The target was a phosphatidylinositol kinase from the FCB group of bacteria, possibly a single domain of the protein. Its binding site combined a largely hydrophobic helical patch with the neighbouring loops and strands.

Target sequence: MRQAEIYRNGTLAGVITQYPEKRYEFRYTDEWFQNNALPAISLTLPKTQQVYQSDHLFPFFFNMLSEGVNRQLQARQLRIDEKDYFGLLIATAGADTIGAVTVKPLV

Starting nanobody (VHH) sequence: QVQLQESGGGLVQPGSSLRLSCAASGFTLNKHIMAWVRQAPGKGPEWVSSIFLKKDITWYATSVKGRFSISRDNPSKTLYLQMNSLRPEDSAVYYCARPDGDDGDDGGEYRGQGTQVTVSS

Co-folded model of the target and the binder:
């Protein structure tokens, strides 16, 4: 099981979890979910639902990954399987953001 | 200029099927994750399905999994949502969207005007 905190503009918005069977969960924090003035992380993760589950890395986070040759080079340099999308996300998106969103791994 | 135009909605009975279309222009369709989002009157938006067109990876909300199918036609730059076994709770305005996830220029999110789907006996 691996987890990462998801920040928007420096404020914790939610947590993404990868389970051993390649199952994913994204959960908005109670504070972020209940505050109607705060936006959803993505149109694909609206705040009409606090918890999302998927058999694949969610579209928003999948879109944060490098593509093609760059992903292959990053995977080699980091010693991570290029199909380990969650591993690549937490290794590469901590300092690099898509828009206002950052990813901070939990140990 | 990014433009998204939905069509194919209508009034149908429960158990019916509909196919929604989204004509896309002003961007390279297969380089983006595309989504269908719906909104019923008086409710917030609900994500329905996404596709990463370059690799044909699809995602579905649990409420529609097994009943809805997202697809594309690259020559016509058209995104589709095939909706089977429709239920009254599927009634909503359906929007085709390009979610913000691009770190490039003018990377904001886009959606069309929507198409109304009404499922009523």

Residues are numbered sequentially along each chain, not by an antibody scheme. At the start, the binder's CDR1 and CDR2 covered target Pro59, Phe62 and Asn63 on the helical patch, while CDR3 and the framework met the target loop from Leu43 to Thr48. All structures and changes in binding described here were computed, not measured.

## Mutant 1

The CDR2 substitution p.Lys54Ser left predicted binding about unchanged. Binder Lys54 had formed a salt bridge with target Glu67, whereas serine made no lasting contact. That ion pair apparently contributed little, and the starting design remained the running best.

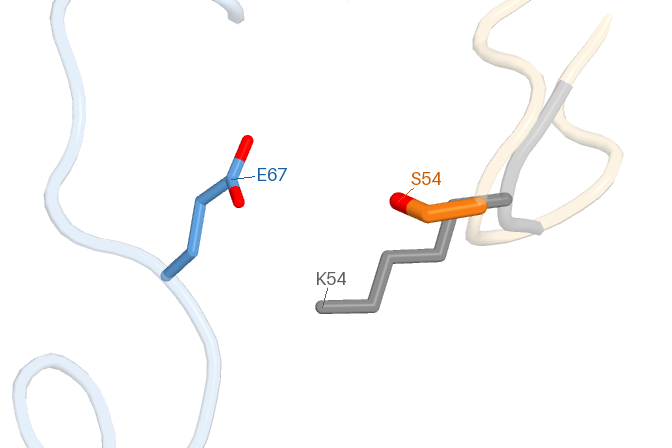
The p.Lys54Ser substitution near target Glu67, with the old side chain gray, the new one orange and the target blue. The close-ups each come from a single predicted structure, whose polar contacts are dashed; a bond that most other predictions lack is treated as absent in the text.

## Mutant 2

With p.Trp59Tyr + p.Gly101Ile, computed binding went down sharply. In CDR2, Trp59 had rested against target His56, Phe58, Pro59 and Phe62 and hydrogen-bonded to the Leu57 backbone. In CDR3, Gly101 had only grazed target Asn63 and Ile98. The mutant could not be placed reliably, leaving each substitution's share unresolved.

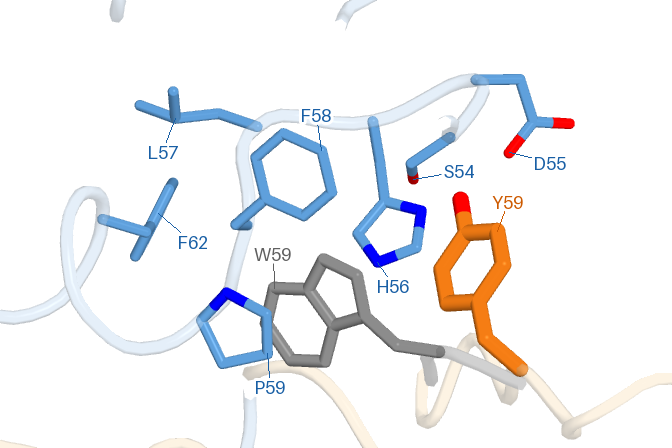
The p.Trp59Tyr substitution with target His56, Leu57, Phe58, Pro59 and Phe62.

## Mutant 3

The pair p.Ile33Leu + p.Ser50Thr was predicted to be tolerated, without a gain. Leu33 in CDR1 kept the contacts with target Pro59 and Asn63, and Thr50 in CDR2 stayed against Pro59, as suits conservative exchanges. The salt bridge from binder Lys65 to target Asp55 was lost, and the mutant was not carried forward.

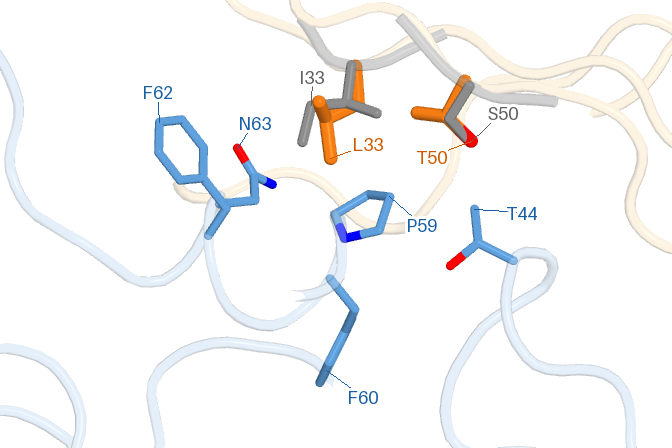
The p.Ile33Leu + p.Ser50Thr pair near target Pro59 and Asn63.

## Mutant 4

Predicted affinity rose with p.Ile33Leu + p.Gly101Lys, which became the running best. Binder Leu33 again lay against target Pro59 and Asn63, while Lys101 reached target Glu67 to form a salt bridge that glycine could not offer. Binder Phe52 also gained contact with Glu67, and binder Ala97 with target Leu43. Comparison with mutant 3 pointed to the lysine, although it was not tested alone.

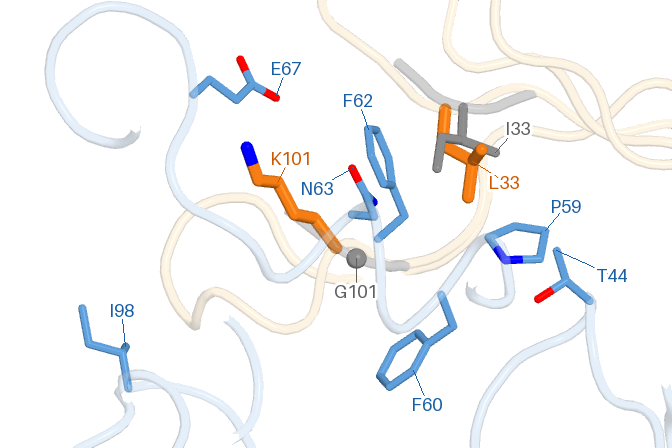
The p.Ile33Leu + p.Gly101Lys pair with target Pro59, Asn63 and Glu67.

## Mutant 5

The p.Leu33Phe mutant was predicted to bind far worse. The ring still met target Pro59 and Asn63, but binder Ala97 lost target Leu43, and binder Asp102 lost target Phe60 and Gly99. The added bulk may have shifted CDR3 on the target.

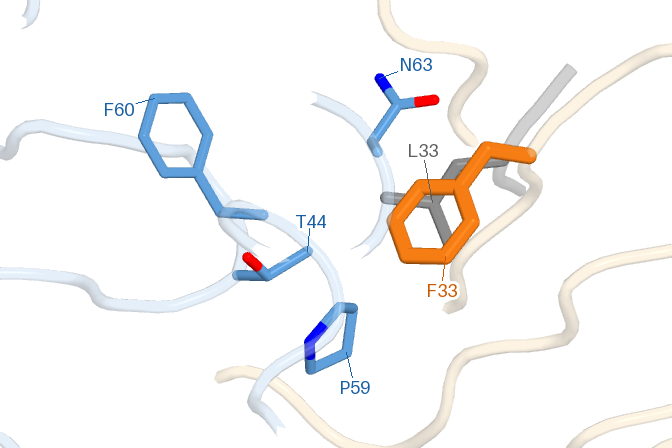
The p.Leu33Phe substitution beside target Pro59, Phe60 and Asn63.

## Mutant 6

On its own, p.Trp59Tyr greatly reduced predicted binding. Tyrosine touched target His56 and Pro59 but lacked tryptophan's contact with Phe62 and its hydrogen bond to the Leu57 backbone. The indole seemed to supply both a broad surface and a well-placed NH donor, a combination the smaller phenol could not reproduce.

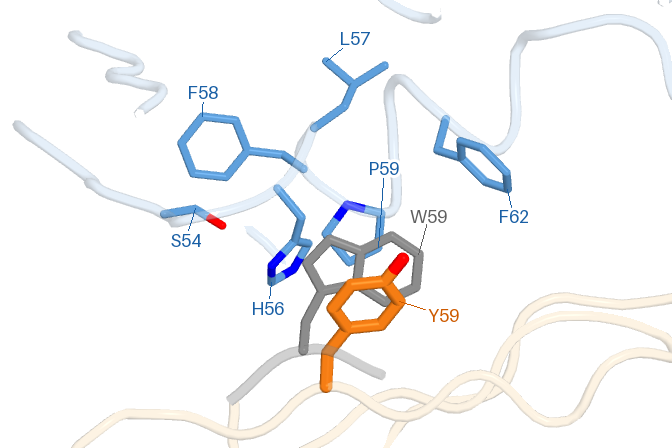
The p.Trp59Tyr substitution against target His56, Leu57, Pro59 and Phe62.

## Mutant 7

Computed binding held steady with p.Phe52Met + p.Asp103Thr, which was not retained. Met52 in CDR2 kept contact with target Phe62 and exchanged Glu67 for Asn63, suggesting that a ring was dispensable here. Thr103 in CDR3, like the aspartate, only brushed the target around Ile98.

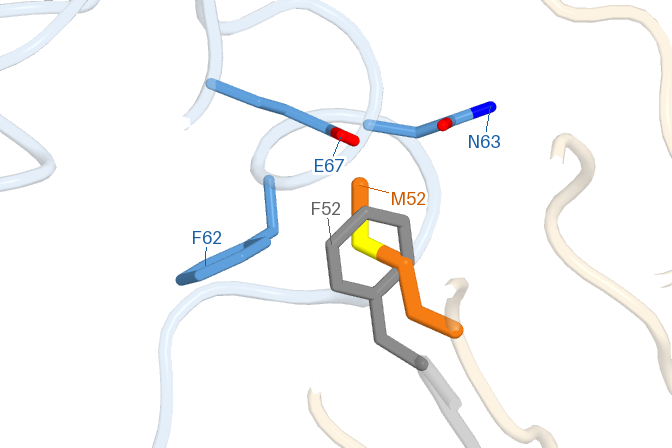
The p.Phe52Met substitution near target Phe62, Asn63 and Glu67.

## Mutant 8

The substitution p.Leu33Arg was predicted to be severely damaging. No dependable model of the complex emerged. A long, charged side chain was probably hard to accommodate where leucine had fitted against target Pro59 and Asn63.

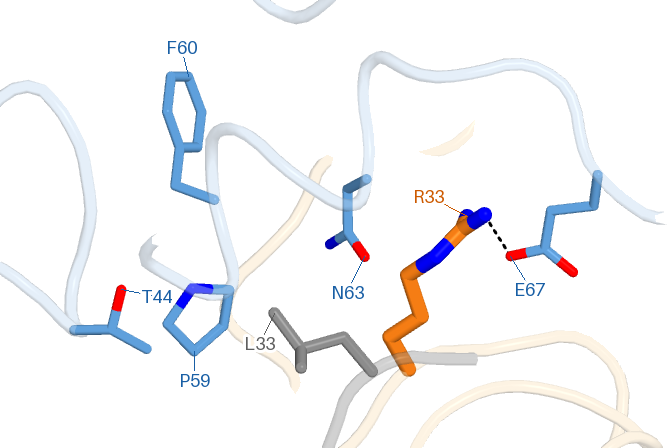
The p.Leu33Arg substitution with target Pro59, Asn63 and Glu67.

## Mutant 9

With p.Trp59Leu, predicted affinity fell steeply. The binder's placement became uncertain, so new contacts could not be assigned. Leucine's side chain cannot hydrogen-bond to target Leu57 and offers less surface to Pro59 and Phe62, suggesting that hydrophobicity alone was insufficient.

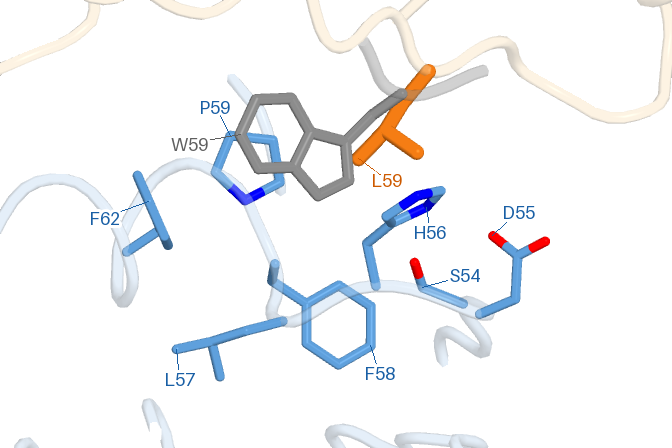
The p.Trp59Leu substitution beside target Leu57, Pro59 and Phe62.

## Mutant 10

Combining p.Leu33Tyr + p.Trp59Leu sent computed binding far down. Binder Tyr33 stayed against target Pro59 and Asn63. Binder Leu59 touched target His56 and Pro59 but lost Phe62 and the bond to Leu57. Because p.Trp59Leu alone had been highly damaging, the tyrosine's effect could not be judged.

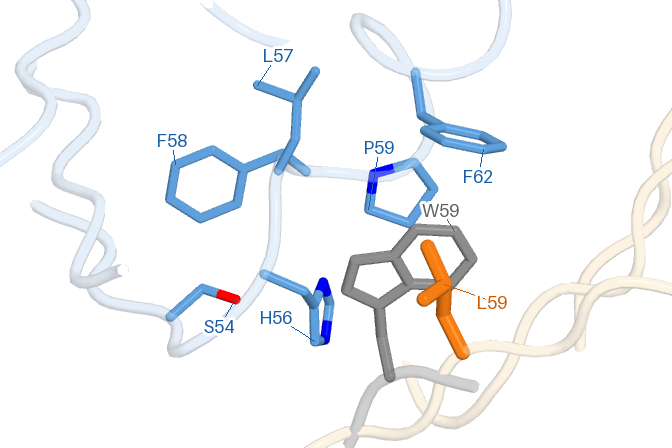
The p.Trp59Leu substitution with target His56, Leu57, Pro59 and Phe62.

## Mutant 11

The CDR3 pair p.Pro99Asn + p.Glu109Asp reduced predicted binding. Binder Pro99 had sat against target Leu43 and Thr44, which the polar asparagine only skimmed. Binder Asp109 kept contact with Leu43 and added a hydrogen bond to its backbone. Lost packing may have outweighed that bond, though the substitutions were not separated.

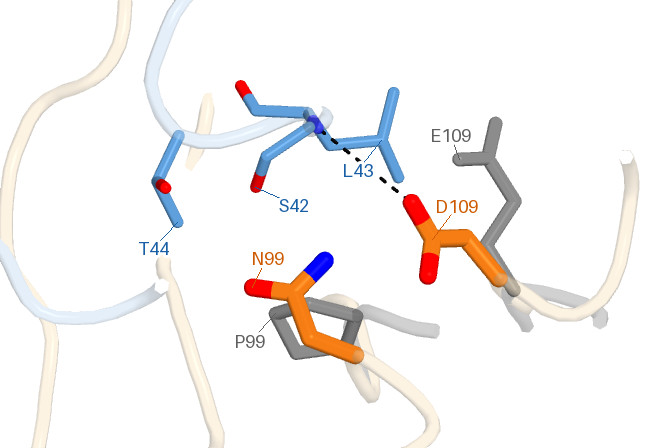
The p.Pro99Asn + p.Glu109Asp pair along target Ser42, Leu43 and Thr44.

## Mutant 12

The mutant carrying p.Trp59Ile + p.Lys101Asn was predicted to bind much worse. It lacked the indole that had bonded to target Leu57 and the charge that had paired with target Glu67, and it gave no trustworthy bound arrangement. The earlier replacements of binder Trp59 suggested that this loss alone could suffice.

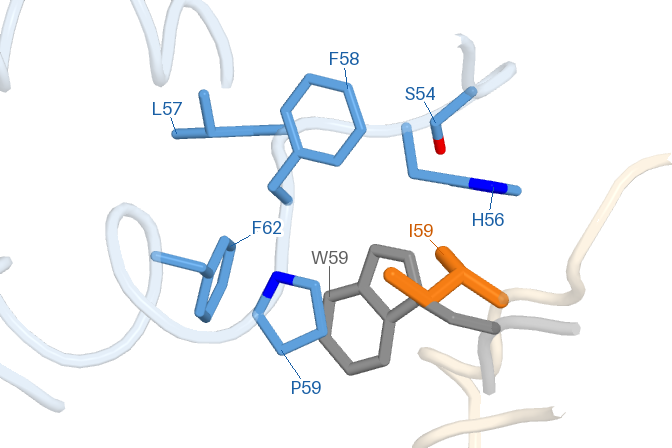
The p.Trp59Ile substitution near target Leu57, Pro59 and Phe62.

## Mutant 13

Predicted affinity fell with p.Leu33His. Histidine maintained the contacts with target Pro59 and Asn63, but binder Trp59 lost its hydrogen bond to target Leu57, and binder Ala97 lost target Leu43. As with phenylalanine, a rigid ring here appeared to disturb other parts of the interface.

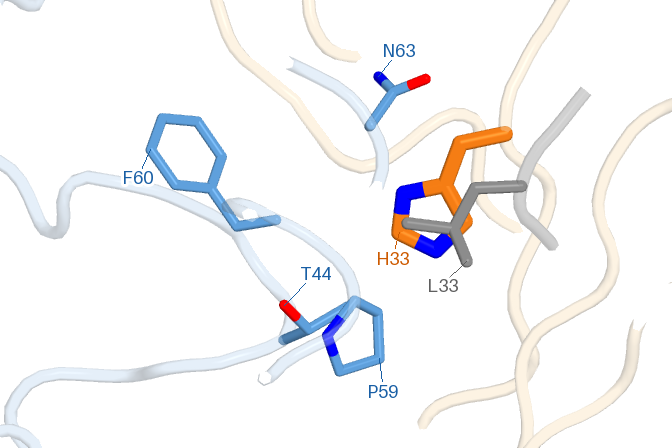
The p.Leu33His substitution beside target Pro59 and Asn63.

## Mutant 14

The substitution p.Asp103Gly was predicted to be advantageous and joined the running best. Aspartate had grazed target Ile98, whereas glycine lay loosely near target Arg8, Ile41, Phe60, Ala100 and Val101. Binder Lys101 gained a hydrogen bond to the target Asn63 backbone, and binder Asp102 traded its contacts with target Phe60 and Ala100 for a main-chain bond with Val101. Glycine's flexibility probably let CDR3 settle differently, so that the benefit came through its neighbours.

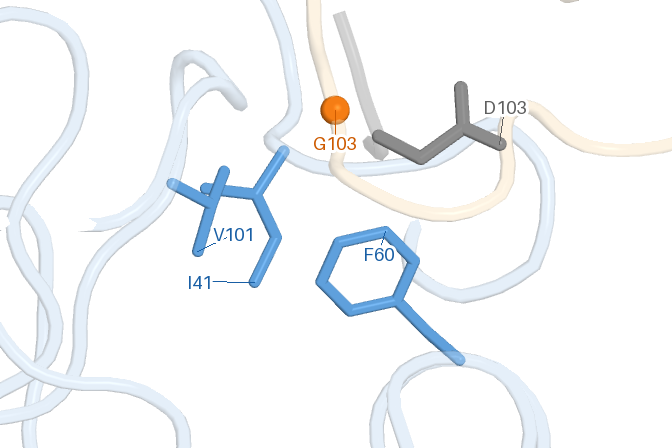
The p.Asp103Gly substitution near target Ile41, Phe60 and Val101, with the old binder laid onto the new pose.

## Mutant 15

Computed binding went up with p.Phe52Ser + p.Pro99Ile, and both were carried forward. Binder Ser52 largely withdrew from target Phe62. Binder Ile99 kept contact with target Thr44 and made a backbone hydrogen bond to target Asn63, while binder Glu109 gained a bond to target Ser42. Replacing proline frees a backbone NH, a plausible source of the gain, but neither substitution was tested alone.

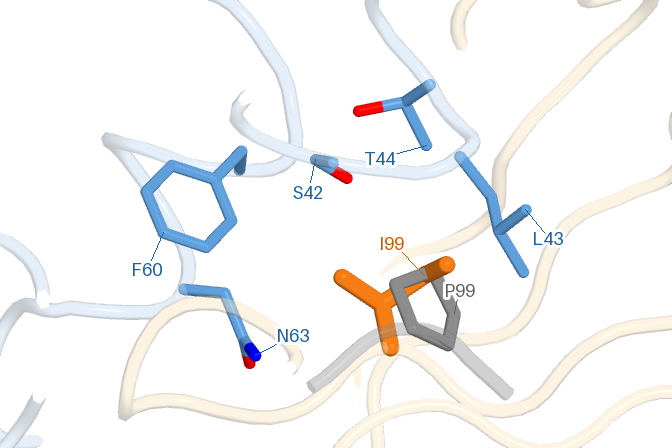
The p.Pro99Ile substitution with target Leu43, Thr44 and Asn63.

## Mutant 16

Predicted binding was essentially unchanged by p.Asp102Ile, so the running best stood. In that design, binder Asp102 lay against target Gly99, and its main chain now paired with Ala100. Isoleucine kept only a faint contact with Gly99, and binder Lys101 lost its bonds to target Asn63 and Leu65. A new backbone bond from binder Asp100 to Asn63 may have compensated.

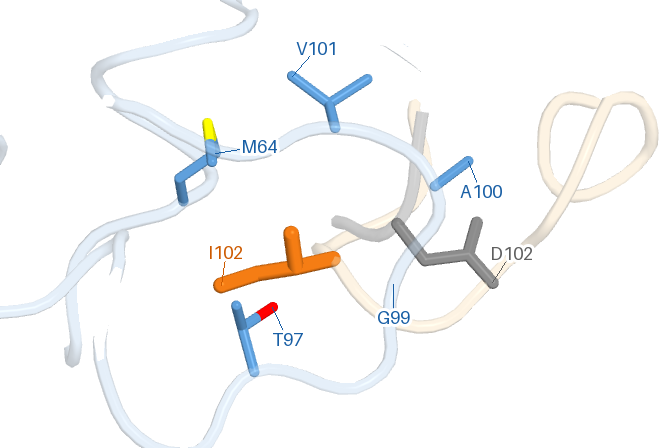
The p.Asp102Ile substitution near target Gly99, Ala100 and Val101.

## Mutant 17

The pair p.Asp102Leu + p.Glu109Arg was predicted to be damaging. Binder Leu102 preserved the main-chain bond with target Ala100, but Arg109 lost glutamate's packing and hydrogen bonds at target Ser42 and Leu43. Since binder position 102 had tolerated isoleucine, the likelier cause was the exchange of an acceptor for a positively charged donor at 109.

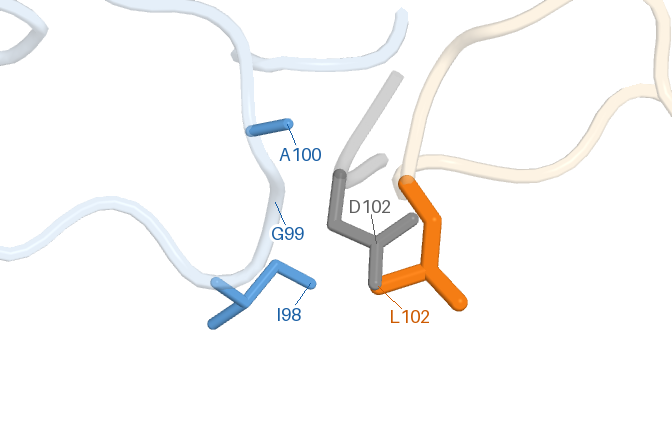
The p.Asp102Leu substitution beside target Ile98, Gly99 and Ala100.

## Mutant 18

With p.Glu109Phe, the design was predicted to bind worse. Phenylalanine still touched target Leu43 but could not hydrogen-bond to its backbone or to Ser42. This stretch of the target loop seemed to favor a polar partner over nonpolar contact alone.

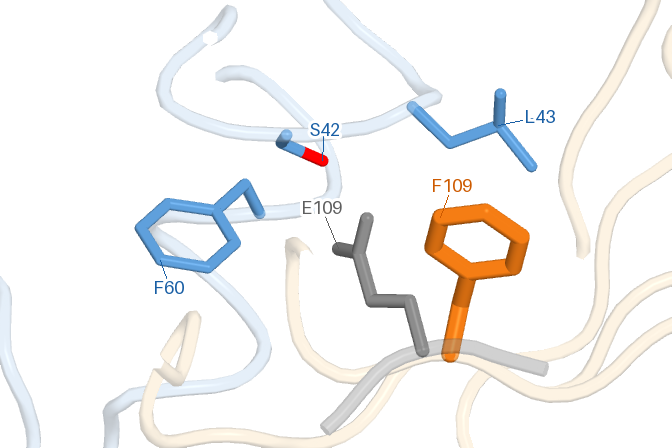
The p.Glu109Phe substitution with target Ser42, Leu43 and Phe60.

## Mutant 19

Computed binding went down with p.Asp100Met in CDR3. Both side chains made only marginal contact with target Phe60 and Asn63, and binder Trp47 gained contact with target Pro46. The contacts did not explain the decline.

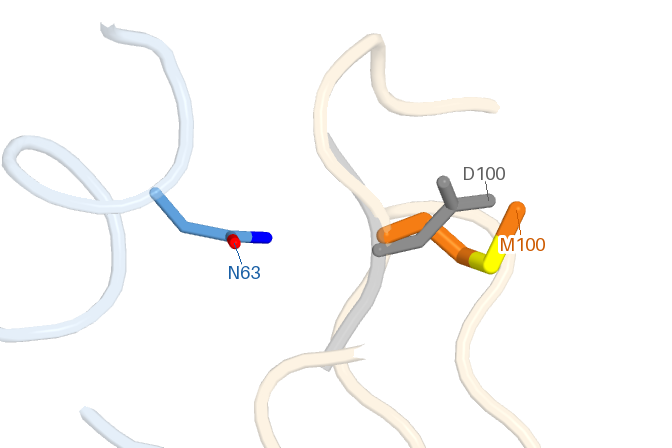
The p.Asp100Met substitution near target Asn63.

## The final design and the target's preferences

The best design overall was mutant 15, which carried p.Ile33Leu + p.Phe52Ser + p.Pro99Ile + p.Gly101Lys + p.Asp103Gly. It was predicted to bind far better than the start, and its interface was modelled with confidence.

Final sequence: QVQLQESGGGLVQPGSSLRLSCAASGFTLNKHLMAWVRQAPGKGPEWVSSISLKKDITWYATSVKGRFSISRDNPSKTLYLQMNSLRPEDSAVYYCARIDKDGGDDGGEYRGQGTQVTVSS

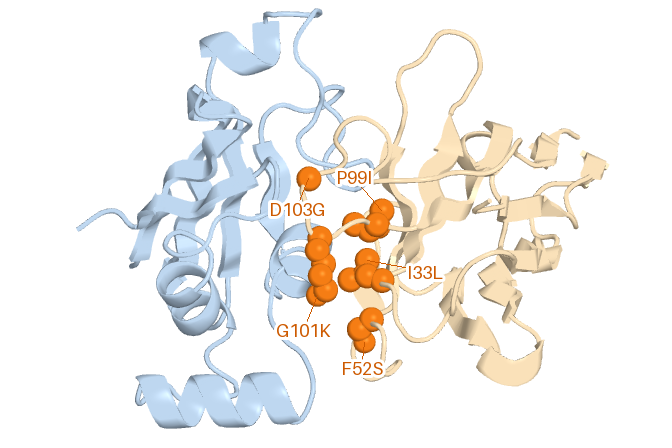
The whole final complex, with the target pale blue, the binder pale orange and side chains that differ from the start as orange spheres.

On the helical patch, the predictions favored tryptophan at binder position 59, covering target Pro59 and Phe62 while bonding to the Leu57 backbone. They also favored a medium aliphatic side chain, leucine or isoleucine, at binder position 33. Along the adjacent loop, they favored glutamate at binder position 109 as an acceptor for target Ser42 and the Leu43 backbone. Framework Val37, Pro45 and Trp47 lined the same loop, and Lys65 paired with target Asp55.

Elsewhere in CDR3, the favored combination was Ile99, Asp100, Lys101 and a flexible Gly103. Its hydrogen bonds relied on main-chain atoms, and even Lys101 ended up bonded to the backbone of target Asn63 and Leu65 instead of pairing with Glu67. Binder positions 50, 52, 54 and 102 appeared more permissive. The predictions argued against smaller residues at binder position 59, rings or arginine at 33, methionine at 100, and removal of the carboxylate at 109.